# Mutating a nanobody against a bacterial VOC domain-containing protein

The nanobody covers a surface of a bacterial VOC domain-containing protein where a loop and a helix lie beside β-strands, mixing acidic side chains with aromatic and aliphatic ones. All structures and binding outcomes here are computed predictions, not experimental measurements.

Target sequence: MTPAALLVHVPDVEAGLDWYQKAFPMAELVYLPDYDFTLLRLGDFVIELVQADAKVSNGKSGTVLYWLTDNLQTRIEELCALGAKLYRGPLDIEDGMIMLQLEDPFGNLIGLRGRKK

Starting nanobody: QVQLQESGGGLVQAGGSLRLSCAASGRTSDLKRVGWFRKAPGKEREFVAAIRLRSGTTYYADSVKGRFAFSRDNAKNTVYLQMNSLKPEDTAVYYCVAASESSSRMAGEENYNYWGQGTQVTVSS

Each step makes one mutation in the template, the best binder so far, and is judged against it.

## 1. S102R

Modeling suggests that S102R costs the binder affinity. In CDR3, S102 hydrogen-bonds to the target's D12 and the backbone of V13 and E14. Arginine cannot be placed reliably, and may be too long for this spot despite the nearby acids.

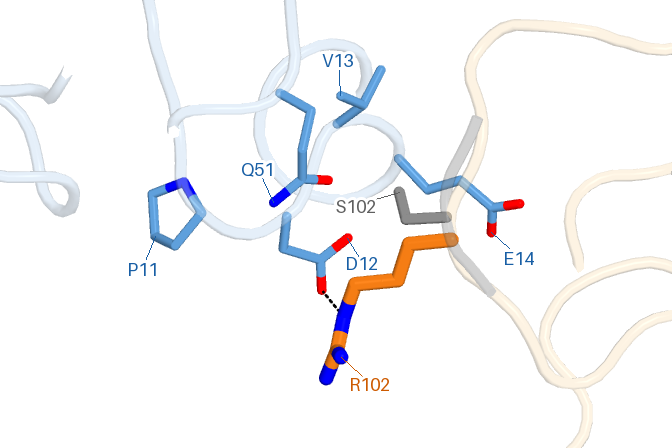
S102R, with the old side chain in gray, the new one in orange and target residues P11, D12, V13, E14 and Q51 in blue. Dashes in these pictures mark polar contacts in a single prediction; the text goes by what most predictions agree on, which may be fewer bonds.

## 2. T57K

After T57K, the binder is predicted to hold the target about as tightly as the template does. T57, in CDR2, rests against target L29. Lysine's position is uncertain, so contacts do not explain the tie. Threonine stays.

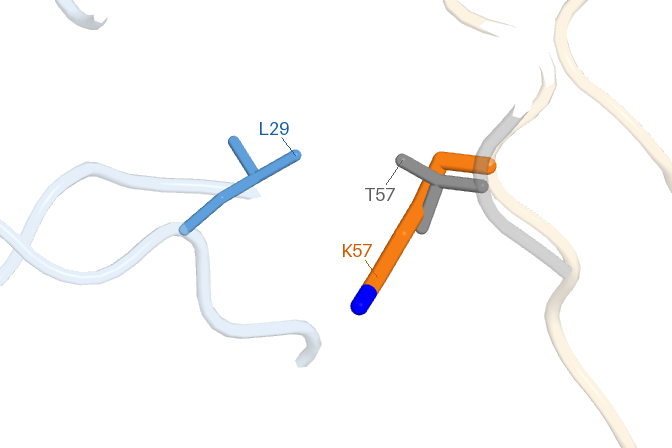
T57K beside target L29.

## 3. Y59R

Under Y59R, predicted binding is worse. The ring of CDR2's Y59 lies against target Y31. No dependable pose emerges for arginine, but a flexible, charged chain is plausibly a poor substitute for that aromatic contact.

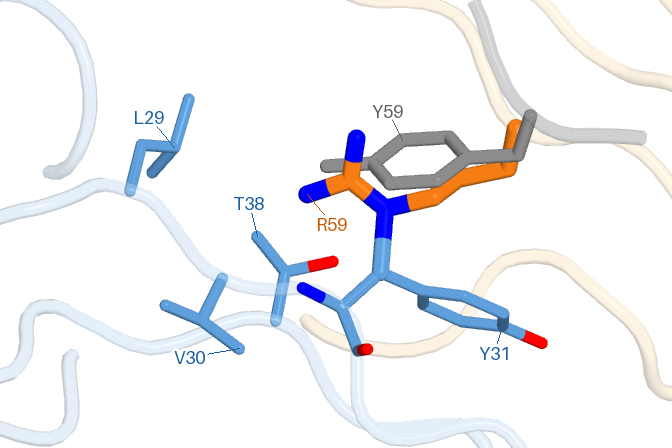
Y59R with target L29, V30, Y31 and T38.

## 4. S104N

With S104N, the binder likely ranks above the template in predicted binding. S104, in CDR3, touches target F37 and pairs backbone to backbone with T38. Asparagine keeps these contacts, reaches target V13 and hydrogen-bonds to the backbone of L49. Its slightly longer polar side chain seems to span a gap that serine cannot. This variant becomes the template.

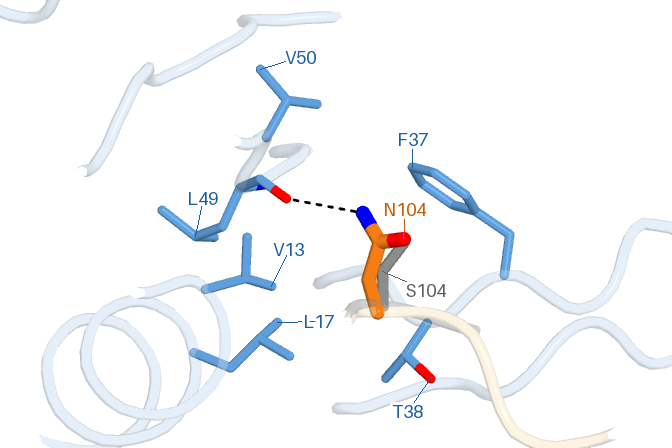
S104N among target V13, L17, F37, T38, L49 and V50.

## 5. N104K

Modeling points to a large loss of affinity upon N104K. Asparagine fits against target V13 and F37 while bonding to the L49 backbone. Lysine has no well-defined pose, and would probably force extra length and a charge into a partly nonpolar space.

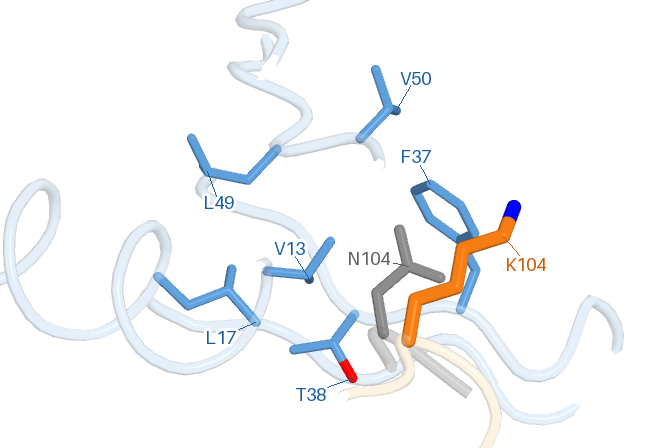
N104K laid onto the template's pose, with target V13, F37, T38 and L49.

## 6. R105L

After R105L, the binder is expected to grip far more loosely than the template. CDR3's R105 lies against target D36 without a salt bridge. Leucine's contacts are unresolved, though losing a positive charge beside this acid may contribute.

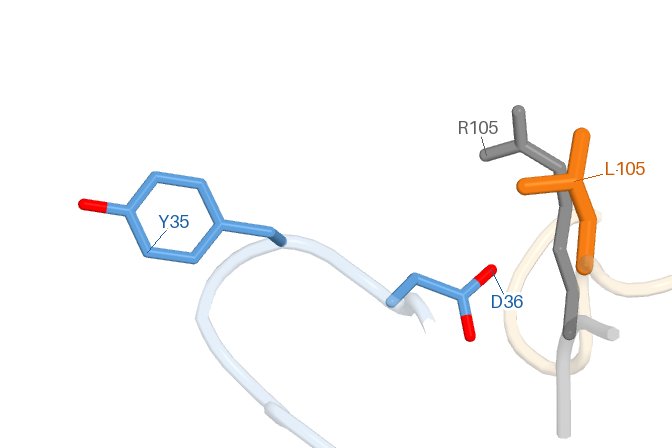
R105L next to target Y35 and D36.

## 7. A107F

Under A107F, computed binding is worse. A107, in CDR3, hydrogen-bonds to target D36 through its own backbone. The phenylalanine variant cannot be positioned with confidence; a bulky ring might push the loop out of that arrangement.

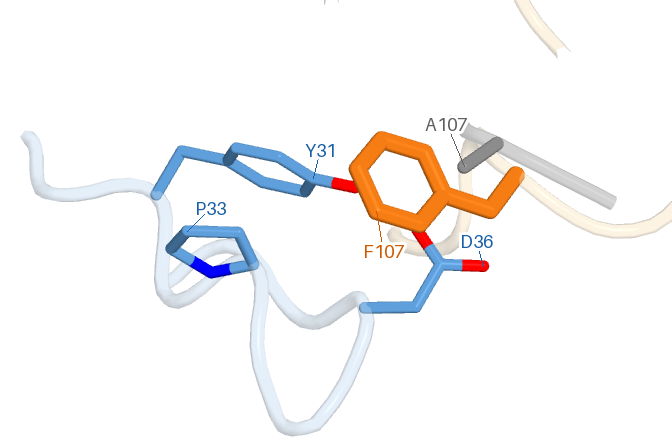
A107F with target Y31, P33 and D36.

## 8. N104F

With N104F, predicted binding falls far below the template's. Phenylalanine might seem suited to target V13 and F37, but it cannot make asparagine's side-chain hydrogen bond to the L49 backbone. Without a reliable pose, excess bulk and lost polarity both remain possible causes.

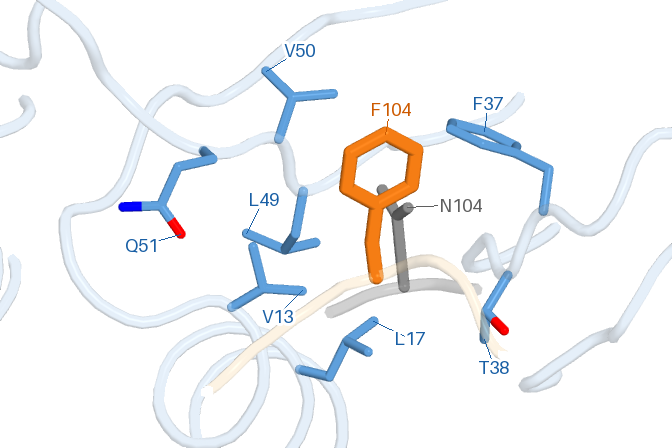
N104F among target V13, L17, F37, T38, L49, V50 and Q51.

## 9. R52P

Modeling suggests that the binder loses affinity upon R52P. R52, in CDR2, forms a salt bridge with target E14 and a hydrogen bond with T38. Proline, whose placement is unclear, offers neither and may also distort the binder's backbone.

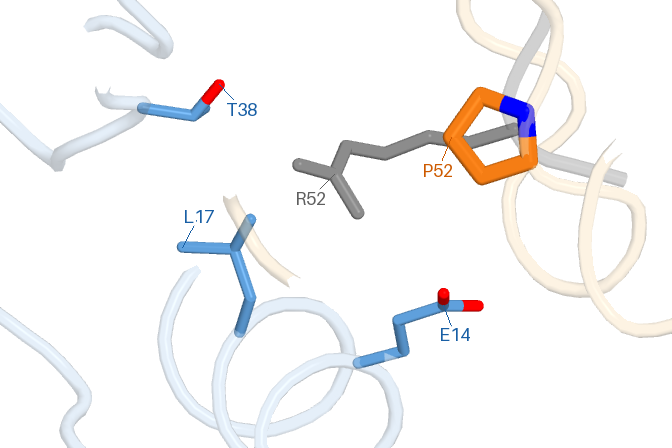
R52P with target E14, L17 and T38.

## 10. S103P

After S103P, the modeled hold is looser than the template's. CDR3's S103 only grazes target V13 and E14, and proline has no trustworthy pose, so direct contacts explain little. Its rigid ring may disturb the neighboring binder residues S102 and N104.

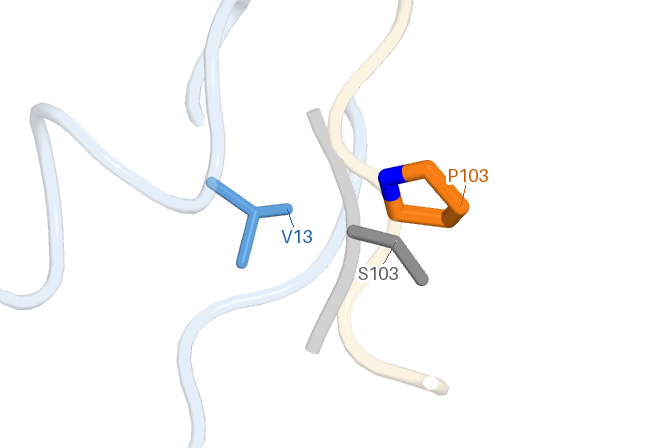
S103P near target V13.

## 11. R54Q

Under R54Q, predicted binding is essentially unaffected. R54, in CDR2, touches target A15 and forms a salt bridge with D18, whereas glutamine merely rests against D18.

Elsewhere, binder S102 trades hydrogen bonds to target D12 and the E14 backbone for one to Q51, and binder N104 gains packing and a hydrogen bond with target T38. Either these shifts compensate or the salt bridge matters little. The template keeps arginine.

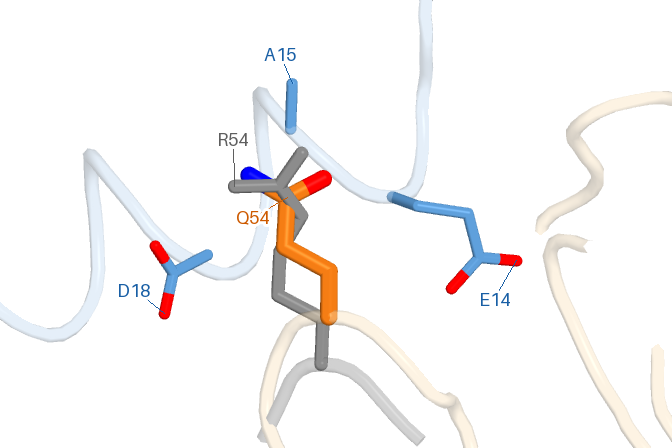
R54Q with target E14, A15 and D18.

## 12. A107Y

With A107Y, the binder is predicted to rank below the template. Tyrosine cannot be located reliably. Like phenylalanine, it may be too large to preserve the bond from the binder's backbone to target D36, and its hydroxyl brings no evident rescue.

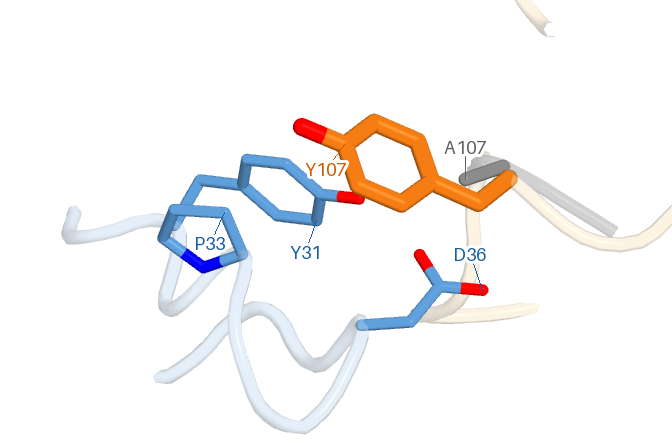
A107Y with target Y31, P33 and D36.

## 13. R33H

Modeling indicates lower affinity upon R33H. R33, in CDR1, lies against target E14 and forms a salt bridge with it. Histidine's contacts are uncertain, but being shorter and mostly neutral, it is unlikely to maintain that pairing.

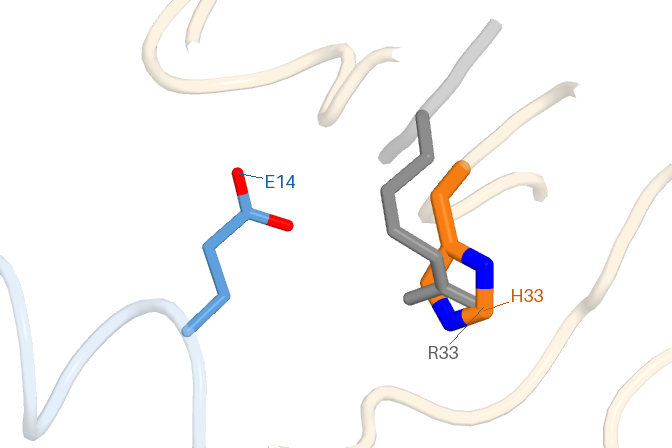
R33H beside target E14.

## 14. M106H

After M106H, the binder is predicted to hold on more tightly than the template does. At this CDR3 position, both residues lie against target Y31 and bond to D36 through their backbone. Histidine's flat ring may suit the tyrosine better.

Other changes cloud that explanation. Binder S102 switches a hydrogen bond from target D12 to Q51, and binder N111 gains one to target D36. Binder R52 loses its bond to target T38, and R54 its salt bridge to target D18. M106H joins S104N in the template.

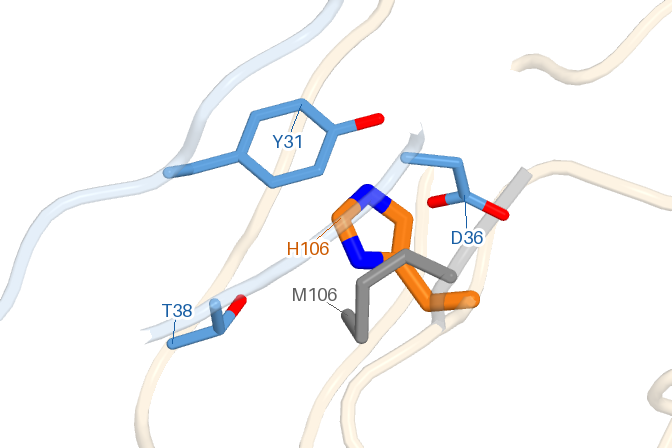
M106H with target Y31, D36 and T38.

## 15. S102H

Under S102H, computed binding is far worse. Serine now nestles against target D12 and V13, bonding to Q51 and the V13 backbone. Histidine, like arginine earlier, has no settled pose, which suggests that there is room only for a small residue.

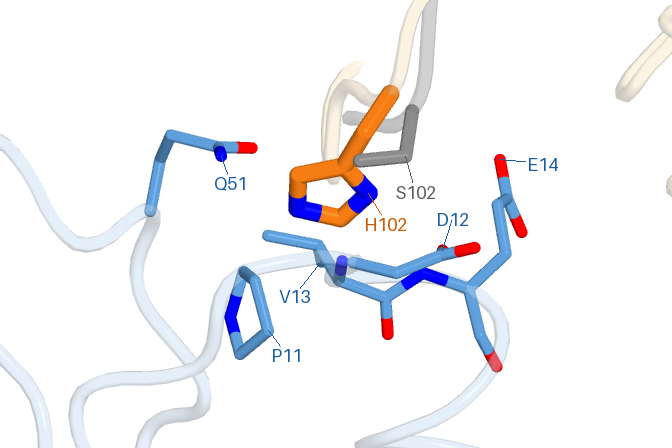
S102H laid onto the template's pose, with target P11, D12, V13, E14 and Q51.

## 16. N104H

With N104H, expected binding ranks far below the template's. Histidine can form hydrogen bonds, but has no convincing placement here. Its ring probably cannot reproduce asparagine's fit against target V13, F37 and the L49 backbone, so polarity alone seems insufficient.

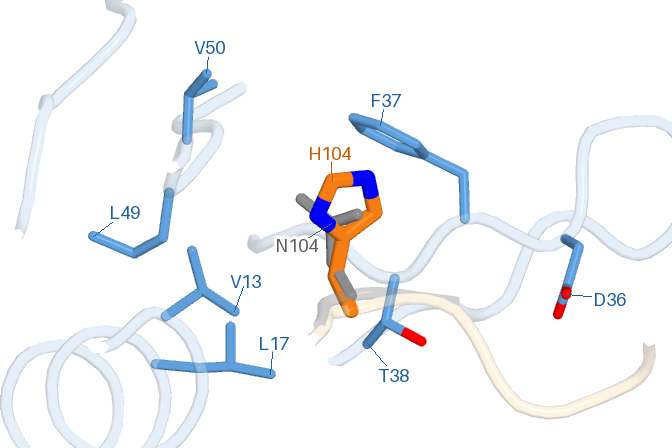
N104H among target V13, L17, D36, F37, T38, L49 and V50.

## 17. A107I

Modeling suggests a steep drop in affinity upon A107I. The pose is too uncertain to tell whether the backbone bond to target D36 survives. A branched aliphatic side chain now joins both aromatics in faring worse than alanine, pointing to size as the shared problem.

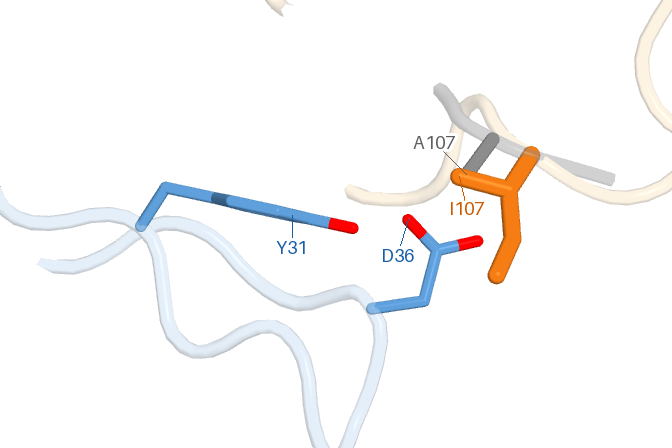
A107I near target Y31 and D36.

## 18. S55I

After S55I, the binder is predicted to hold the target far more tightly than the template does. S55, in CDR2, hardly reaches target D18, whereas isoleucine settles against both L17 and D18. Covering the helix's leucine with a nonpolar side chain plausibly drives the gain.

Binder R54 also recovers its salt bridge to target D18, while binder N104 gains a hydrogen bond to the target's T38 backbone and loses touch with V13. The mutation is kept.

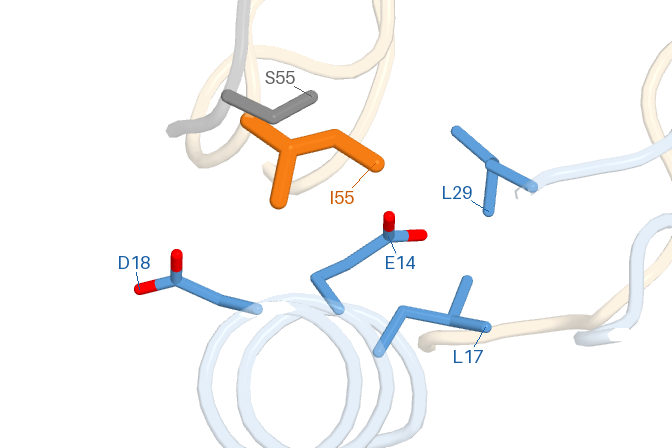
S55I with target E14, L17, D18 and L29.

## The resulting design

The best design carries S55I, S104N and M106H. Its predicted binding is far better than the starting nanobody's, and its interface is modeled with moderate confidence.

Final sequence: QVQLQESGGGLVQAGGSLRLSCAASGRTSDLKRVGWFRKAPGKEREFVAAIRLRIGTTYYADSVKGRFAFSRDNAKNTVYLQMNSLKPEDTAVYYCVAASESSNRHAGEENYNYWGQGTQVTVSS

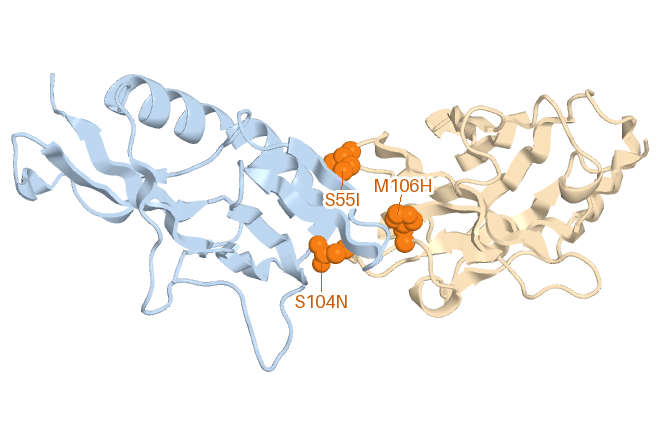
The final complex, with the target in pale blue, the binder in pale orange and the side chains of binder I55, N104 and H106 as orange spheres.

## What this target wants from a binder

Along the target's acidic loop and helix, the predictions favor positive charge: binder R33 and R52 pair with target E14, and K32, which is untested, pairs with target D12. The charge on binder R54 appears more dispensable. Next to it, position 55 benefits from a nonpolar isoleucine that reaches target L17.

Across the strands, they favor rings at binder positions 59 and 106, tyrosine and histidine respectively, against target Y31, and arginine at 105 beside target D36. Binder position 104 does best with asparagine, compact yet able to bond to the target's L49 backbone.

Where CDR3 comes close to the target, the predictions favor staying small, with serine at 102 and alanine at 107. They disfavor bulk at those positions, long or ring-shaped side chains at 104, proline at 52 or 103, and removal of the arginines facing target E14 and D36.